# Reshaping an antibody against peptide deformylase

A tyrosine sits among acidic side chains on a helix of peptide deformylase from Rhodopseudomonas palustris, the enzyme that removes the formyl group from newly made proteins. That enzyme is our target, and the binder is an antibody Fv modelled against the tyrosine and nearby loops.

Target sequence: MALREIIILPDKRLREISKPVTEVTTEIRKLADDMFESMYEAPGIGLAAIQIAEPVRLITMDIVRKEGDGKSDPRAFINPEIVGASSEMNVYEEGCLSIPEYYAEVERPKTVRIRYTDLDGNVKEEDADGLFATCIQHEIDHLNGVLFVDHLSKLKRAMVIRKFEKAAKRGIKYV

Starting Fv: VH: EVQLVESGGGLVQPGGSLRLSCAASGYTNPYQPSHWVRQAPGKGLEWIGGIRFKSGRTIFSPKFKGRFTISADTSKNTAYLQMNSLRAEDTAVYYCARPGPYGELLYWGQGTLVTVSS VL: DIQMTQSPSSLSASVGDRVTITCRASSSVDIRNLHWYQQKPGKAPKLLIYSASNLESGVPSRFSGSRSGTDFTLTISSLQPEDFATYYCQQYRRLLTFGQGTKVEIK

Here is the predicted structure of the unmutated complex.
Amino acid sequence: MALREIIILPDKRLREISKPVTEVTTEIRKLADDMFESMYEAPGIGLAAIQIAEPVRLITMDIVRKEGDGKSDPRAFINPEIVGASSEMNVYEEGCLSIPEYYAEVERPKTVRIRYTDLDGNVKEEDADGLFATCIQHEIDHLNGVLFVDHLSKLKRAMVIRKFEKAAKRGIKYV
Amino acid sequence: EVQLVESGGGLVQPGGSLRLSCAASGYTNPYQPSHWVRQAPGKGLEWIGGIRFKSGRTIFSPKFKGRFTISADTSKNTAYLQMNSLRAEDTAVYYCARPGPYGELLYWGQGTLVTVSS
Amino acid sequence: DIQMTQSPSSLSASVGDRVTITCRASSSVDIRNLHWYQQKPGKAPKLLIYSASNLESGVPSRFSGSRSGTDFTLTISSLQPEDFATYYCQQYRRLLTFGQGTKVEIK
Repeated sequence: MALREIIILPDKRLREISKPVTEVTTEIRKLADDMFESMYEAPGIGLAAIQIAEPVRLITMDIVRKEGDGKSDPRAFINPEIVGASSEMNVYEEGCLSIPEYYAEVERPKTVRIRYTDLDGNVKEEDADGLFATCIQHEIDHLNGVLFVDHLSKLKRAMVIRKFEKAAKRGIKYV
Repeated sequence: EVQLVESGGGLVQPGGSLRLSCAASGYTNPYQPSHWVRQAPGKGLEWIGGIRFKSGRTIFSPKFKGRFTISADTSKNTAYLQMNSLRAEDTAVYYCARPGPYGELLYWGQGTLVTVSS
Repeated sequence: DIQMTQSPSSLSASVGDRVTITCRASSSVDIRNLHWYQQKPGKAPKLLIYSASNLESGVPSRFSGSRSGTDFTLTISSLQPEDFATYYCQQYRRLLTFGQGTKVEIK
């Protein structure tokens, strides 16, 4: 189990299409453990494997603060896909560990139905709403080489990408 | 509800050693760290370092790197702070704390006093 | 490493006063990773505000937080007797750093 470096813009690997996981192996479970540790260390509430340079369709998430019984809820999603989406939209201010210190409002379906495989190899379907819906859509985008800034105007997206290209050229580190 | 209880504080002479314990109950997320924070009398809060139970990986404030050791016993849900070669300036209340998802320290123990005096 | 500098180091105020405490970061800090604590003598710190502006459960609405640039501000809109305490900011970016604290005393 290892702490992994989170890649940031303008790293071109963020645009790769992640490959399906064909079997939930010990190696996949170890990768999930690495992703959980890296996600919490950053800190963040969601992470896609491509963000640690692993182009496989695996997501980790924990969106539960201590509300109610004080329980966190670390979850992993293998080969997740959206199989239904509401016509009703929601606007949420999103951020990304791979685009540090930048936040912007993004419009997405308010609810989605997802299908995925869990770490025990069981195929699940589930409805998502609220923060869960926003977060899972954000992370699935990563698996398809899509960043949340791609949902913004062309001008805003270009400005953000240019900012990070300039920073990388000068060796500026974030996170 | 998560509860943290520190123990092992007391009076120790300069050059001595002491091991503090932080026992946690009601909390089972092994990927979140357990942190140690100290406060000298009349002074501010000072982060020492932390440990993740699942990996055993530690991280330290640069000030404390090499001075103290942090370990854990996952079967007892307990973290430890080993302090060696103690000095008068190590006199403080020692807290353990555990974070939420943004690194906010949600849960704190009551603290245990360490006094280093001849 | 990010340093957090609080100002003022201490202040005296009367019940009902508006109190403002500033925490300045030495470099850019993600708004999500800046938190505020209250500590009373002989007690452990208690989380007040997480991610710069979000009130922790059970914290009175007279507390609020905001950011302007690298300055983070804790405001108590109408100081109450139970608010006499020391206040700390904290940031987290792999390493965890506290401000030096601000003691709020009764005038």

All structures and outcomes here come from computational prediction, and none has been tested experimentally. Binder residues are marked HC (heavy chain) or LC (light chain), and unmarked residues belong to the target. Numbering runs sequentially along each chain.

At the start, HC Asn29, HC Tyr31 and HC Gln32 surround that tyrosine, Tyr40, while HC Arg57 and HC Arg52 pair with Glu37 and Glu41. Acidic side chains from both chains meet Arg65, and the first light-chain loop lies against Glu101 and Tyr103. A script picks the changes, and each variant is built on the best design so far, the baseline.

Variant 1. Taken alone, LC Leu95→Lys may well bind the target more tightly than the baseline, going by the prediction. Neither side chain keeps a steady contact from this spot in the third light-chain loop. Nearby, HC Arg57 gains a salt bridge to Glu41 and LC Arg94 reaches Leu3, while LC Tyr92 loses a hydrogen bond to Glu41. Extra positive charge may suit this acidic neighborhood, but any effect looks indirect. The change is carried forward.

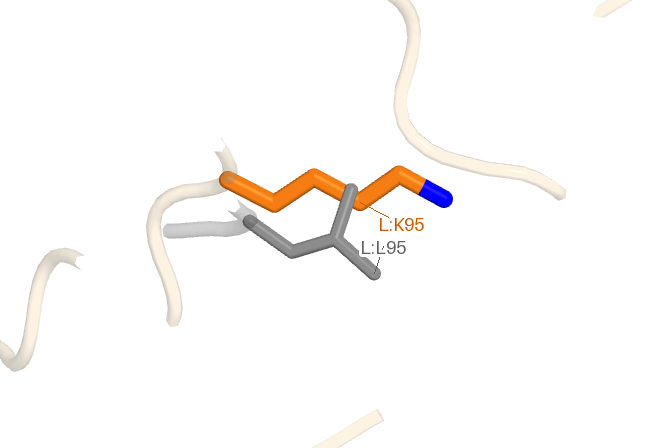
LC Leu95→Lys, with the old side chain gray and the new one orange; target residues, blue in these close-ups, are too distant to appear here. Here and below, any dashes link polar atoms that lie close in one sampled model; the text follows the consensus of the predictions, so the two can differ.

Variant 2. My guess from the model is that HC Arg57→Tyr/HC Pro101→Trp/LC Val29→Lys weakens binding. HC Tyr57, in the second heavy-chain loop, rests on Leu3 but cannot replace the arginine's salt bridges to Glu37 and Glu41. In the third loop, HC Trp101 keeps the proline's contact with Arg65 and spreads over Pro43, Gly44, Ile45 and Glu67. LC position 29 only grazes Glu101 either way. The pose shifts, and HC Asn29 loses its hydrogen bonds to Tyr40 and Ser72. The added surface apparently fails to repay the lost polar contacts, and the baseline stays.

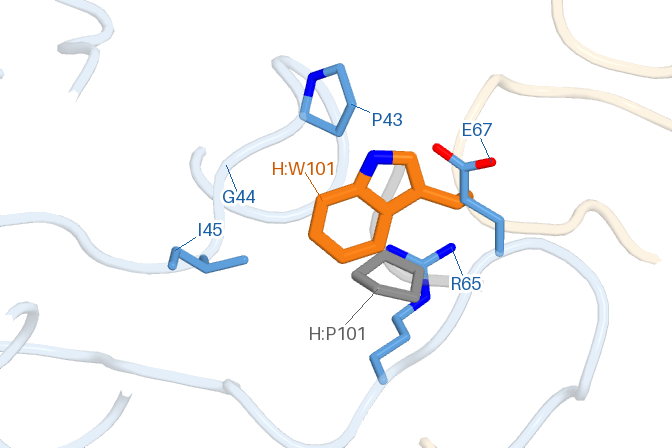
HC Pro101→Trp beside the target's Pro43, Gly44, Ile45, Arg65 and Glu67.

Variant 3. Applied to the baseline, HC Arg57→Ile/HC Glu104→Tyr/LC Asn33→Tyr is predicted to disfavor binding. HC Ile57 gives up the bridges to Glu37 and Glu41, and HC Tyr104 trades a salt bridge with Arg65 for a hydrogen bond to the Gly70 backbone. LC Tyr33 stays on Pro43 and adds a bond to the Ile45 backbone. The binder moves, breaking the light chain's hydrogen bonds to Glu101 and Tyr103. Lost charge pairing is a plausible cause, though no single change can be blamed. None is kept.

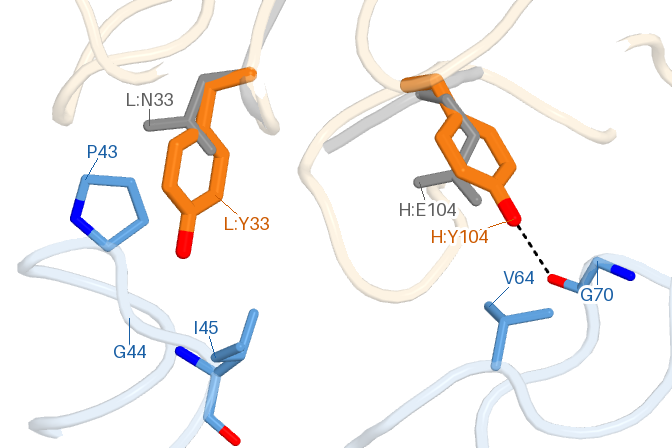
LC Asn33→Tyr and HC Glu104→Tyr near Pro43, Gly44, Ile45, Val64 and Gly70, with the old binder laid onto the new pose.

Variant 4. With LC Arg93→Lys applied, predicted binding is about the same. The arginine lies against Val175, the target's last residue, and hydrogen-bonds to its backbone. Lysine retains the packing and the charge without that bond, which suggests the bond contributes little. The baseline is unchanged.

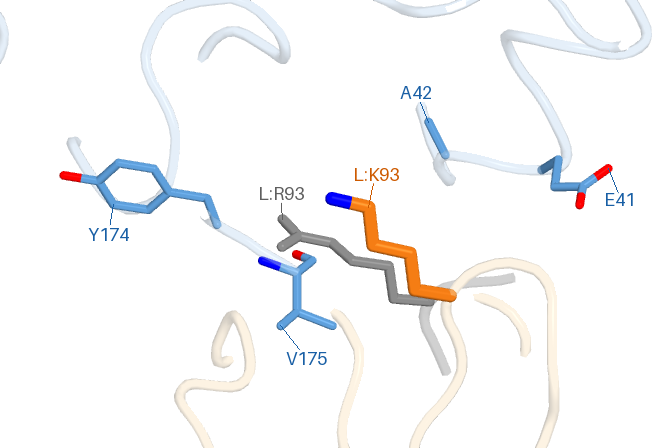
LC Arg93→Lys with the target's Glu41, Ala42, Tyr174 and Val175.

Variant 5. On its own, LC Arg94→Gly is expected to bind less tightly than the baseline. Here the arginine lies against Leu3 and Glu41, holding the latter through both a salt bridge and a backbone hydrogen bond. Glycine hardly reaches Glu41. New contacts elsewhere, HC Tyr27 with Lys71 and HC Tyr102 with Arg65, seem not to compensate, and the change is set aside.

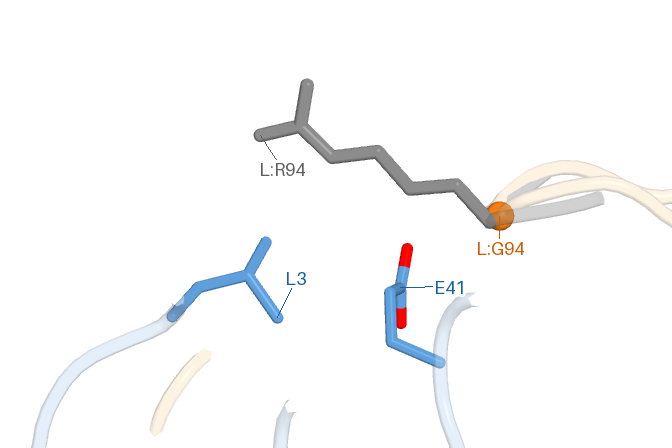
LC Arg94→Gly next to the target's Leu3 and Glu41.

Variant 6. My reading of the model is that HC Lys54→Ser/HC Gly103→Ala/LC Ile31→Arg/LC Arg93→Lys strengthens binding. LC Arg31 keeps the isoleucine's contact with Tyr103, and its long, charged side chain also forms a salt bridge with Glu93. HC Ser54 stays on Met1, exchanging a bridge to Asp33 for a hydrogen bond to Glu37. HC Ala103, like the glycine, only brushes Pro43, and LC Lys93 again rests on Val175. Elsewhere HC Pro101 gains Ile45, while HC Arg57 loses Glu41. The Glu93 pairing is an appealing explanation, but this variant cannot separate the contributions. All four changes enter the baseline.

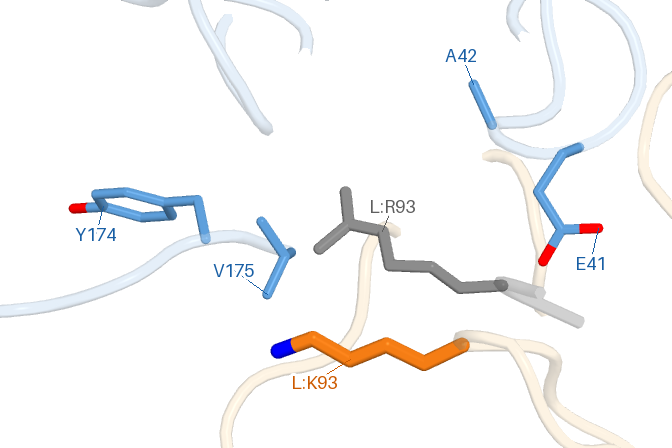
LC Arg93→Lys among the target's Glu41, Ala42, Tyr174 and Val175.

Variant 7. Applied to the new baseline, the reversal HC Ala103→Gly disfavors binding in the model. Both residues make only glancing contact with Pro43, so the contacts don't explain the result. Alanine allows fewer backbone conformations than glycine and may steady the third heavy-chain loop. This single change shows the alanine helping in the current design, and it stays.

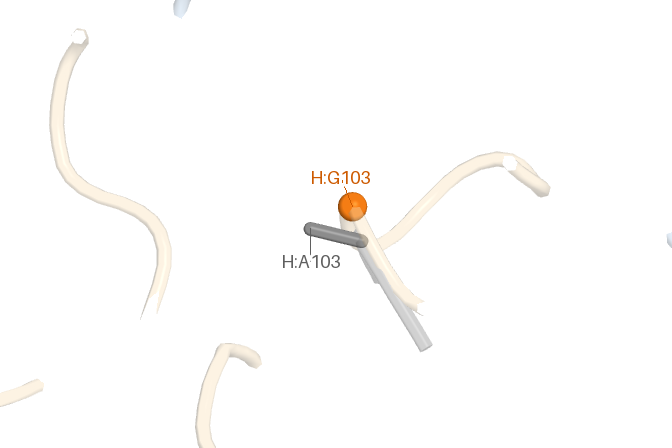
HC Ala103→Gly, with no target residue near enough to draw.

Variant 8. With LC Arg94→Gly applied to this baseline, binding is predicted to be maintained. The arginine now offers only its salt bridge to Glu41, which glycine loses. The Leu3 contact and backbone bond seen in variant 5 are already absent, which may be why the same change costs less. The baseline keeps its arginine.

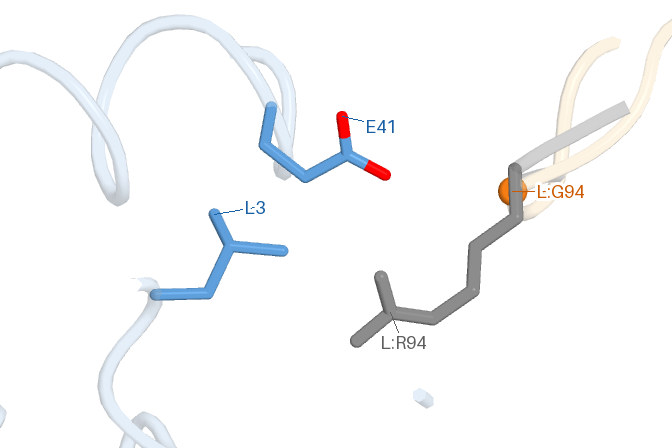
LC Arg94→Gly with the target's Leu3 and Glu41.

Variant 9. Taken together, HC Pro101→Ile/LC Tyr50→Phe/LC Ser57→Asn may well leave modelled binding as tight as the baseline's. HC Ile101 extends the proline's packing on Ile45 and Arg65 to Ile63 and Val64. In the framework, LC Phe50 lies against Arg65 as the tyrosine does, but LC Asn57 loses the serine's hydrogen bond to Lys66. The gain and loss could cancel, or both could be minor. Nothing is carried forward.

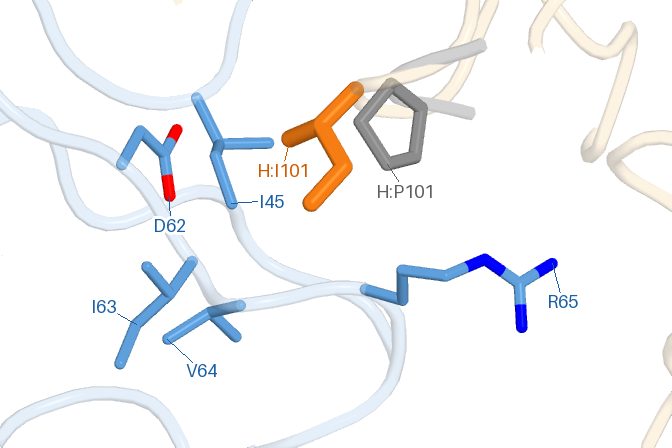
HC Pro101→Ile against the target's Ile45, Asp62, Ile63, Val64 and Arg65.

Variant 10. My expectation from the model is that HC Leu106→Ser/LC Asp30→Ala/LC Arg31→Thr weakens binding greatly. HC Ser106 is too small to keep the leucine's packing on Arg65 and Lys66. LC Ala30 touches Tyr103 but cannot hydrogen-bond to it, and loses Glu101. LC Thr31 gives up the Glu93 salt bridge and Tyr103 packing, leaving a backbone hydrogen bond to Glu93. The pose shifts, pulling HC Tyr31 off Met1 and Phe36, and HC Gln32 off Tyr40. Trimming these side chains seems to unsettle distant parts of the interface, and the baseline stands.

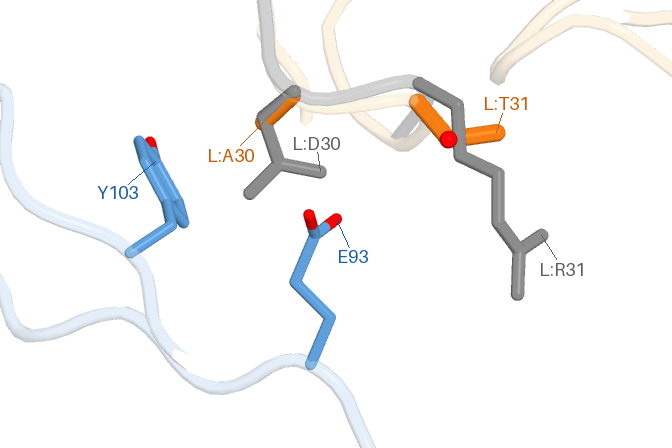
LC Asp30→Ala and LC Arg31→Thr by Glu93 and Tyr103, with the old binder laid onto the new pose.

Variant 11. Applied to the baseline, HC Ser54→Ala/LC Ser28→Gln/LC Arg32→Lys is computed to be roughly binding-neutral. HC Ala54 stays on Met1 but lacks the hydroxyl that bonds to Glu37. LC Gln28 preserves the hydrogen bond to Glu101 and adds packing there. LC Lys32 bonds to the Pro43 backbone, whereas the arginine only skims Tyr103. These positions appear tolerant of modest swaps, and the baseline remains.

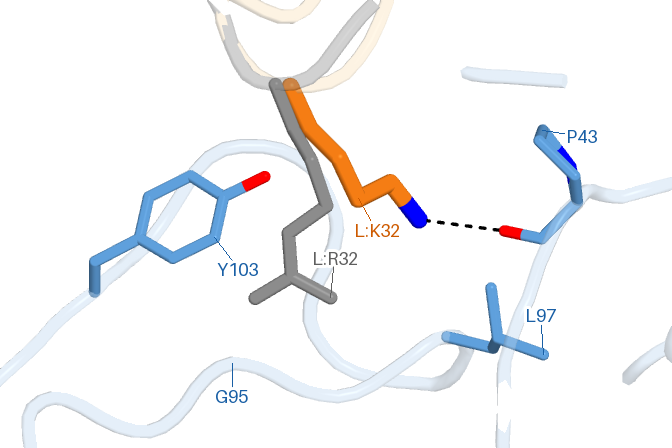
LC Arg32→Lys near the target's Pro43, Gly95, Leu97 and Tyr103.

Variant 12. With HC Gly26→His/HC Tyr107→Arg/LC Glu56→Asp applied, predicted binding is reduced. HC His26 gains contact with Lys71, and LC Asp56 preserves the salt bridges to Arg65 and Lys66. HC Arg107, however, loses the tyrosine's hydrogen bond to the Glu67 backbone and scarcely reaches Gly70. It also brings positive charge toward a loop rich in basic residues, making it a reasonable but unproven suspect. The changes are dropped.

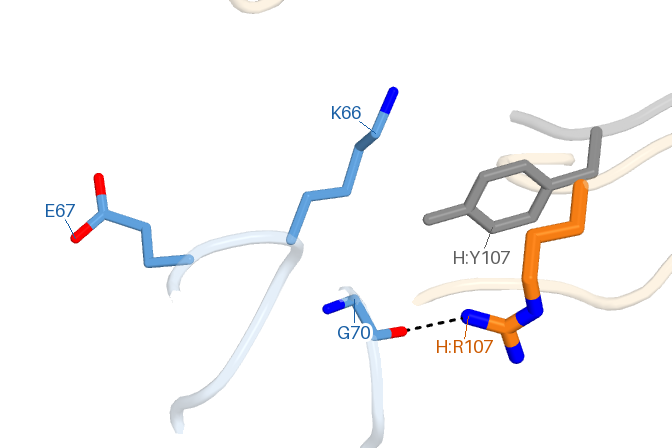
HC Tyr107→Arg beside the target's Lys66, Glu67 and Gly70.

Variant 13. Taken alone, LC Asp30→Asn is predicted to bind far less tightly than the baseline. The aspartate sits against Glu101 and hydrogen-bonds to Tyr103, while the asparagine all but loses both. The two are nearly the same size, so the carboxylate itself probably matters, perhaps as a stronger acceptor for the tyrosine's hydroxyl. That also fits the large drop in variant 10, which removes the same aspartate. LC Asp30 stays.

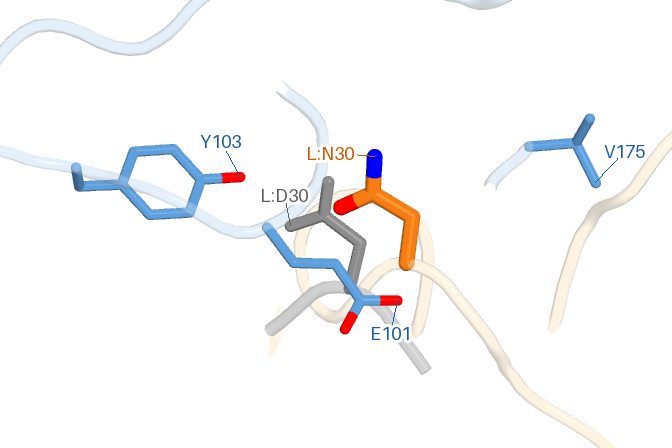
LC Asp30→Asn with the target's Glu101, Tyr103 and Val175.

Variant 14. My guess, again from the model, is that HC Ser54→Lys/HC Gly100→Leu/LC Arg94→Gly strengthens binding. HC Lys54 stays on Met1 and recovers the Asp33 salt bridge in place of the bond to Glu37. LC Gly94 gives up the Glu41 bridge, a loss tolerated in variant 8. HC Leu100 only skirts Arg65 and Gly70, yet its loop's contacts change: HC Pro101 leaves Arg65 and gains Tyr40, and HC Leu106 leaves Arg65 and Lys66. HC Tyr31 regains Asp33 packing, and HC Asn29 reaches Pro74. A snugger fit around the helix could explain the gain, though no one change can claim it. All three are kept.

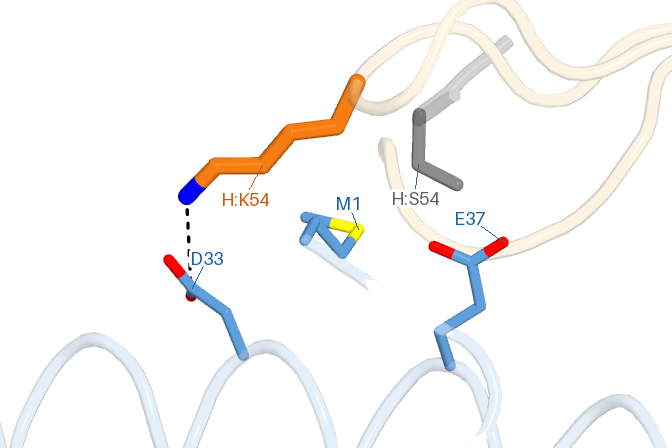
HC Ser54→Lys with the target's Met1, Asp33 and Glu37.

Variant 14 is the best design overall, predicted to bind far better than the start and modelled with a confident interface. It differs from the start by HC Gly100→Leu/HC Gly103→Ala/LC Ile31→Arg/LC Arg93→Lys/LC Arg94→Gly/LC Leu95→Lys.

Final Fv: VH: EVQLVESGGGLVQPGGSLRLSCAASGYTNPYQPSHWVRQAPGKGLEWIGGIRFKSGRTIFSPKFKGRFTISADTSKNTAYLQMNSLRAEDTAVYYCARPLPYAELLYWGQGTLVTVSS VL: DIQMTQSPSSLSASVGDRVTITCRASSSVDRRNLHWYQQKPGKAPKLLIYSASNLESGVPSRFSGSRSGTDFTLTISSLQPEDFATYYCQQYKGKLTFGQGTKVEIK

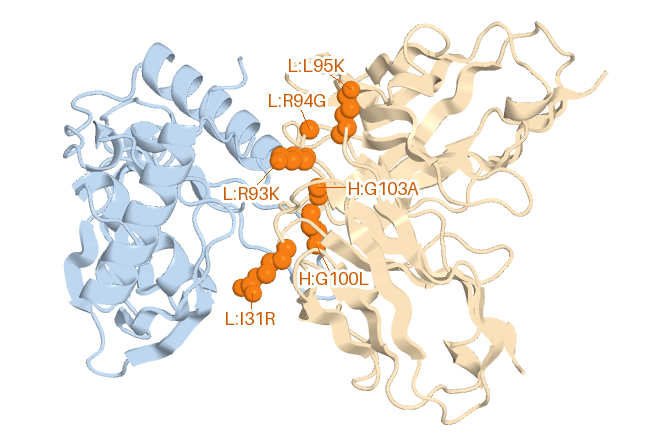
The final complex, with the target pale blue, the binder pale orange and side chains that differ from the start as orange spheres.

So what does this target want? On the helix, the predictions favor designs with HC Tyr31 lying across Met1, Phe36 and Tyr40, and HC Asn29 hydrogen-bonding to Tyr40 and Ser72. The helix's acids, Asp33, Glu37 and Glu41, take basic partners at HC positions 54, 57 and 52, although position 54 tolerates smaller residues. Arg65 takes acidic partners at HC position 104 and LC position 56, and Ile45 takes nonpolar packing from HC Pro101 and HC Tyr102.

The clearest predicted preference is for aspartate at LC position 30, facing Tyr103, with LC Arg31 alongside to reach Glu93. Alanine is favored over glycine at HC position 103, and lysine over leucine at LC position 95, despite little direct contact. The value of LC Arg94 depends on the surrounding design.

Above all, the predictions argue against neutralizing LC Asp30. Less firmly, since these changes come in groups, they disfavor trading the charges at HC Arg57 and HC Glu104 for uncharged bulk, or putting arginine at HC position 107.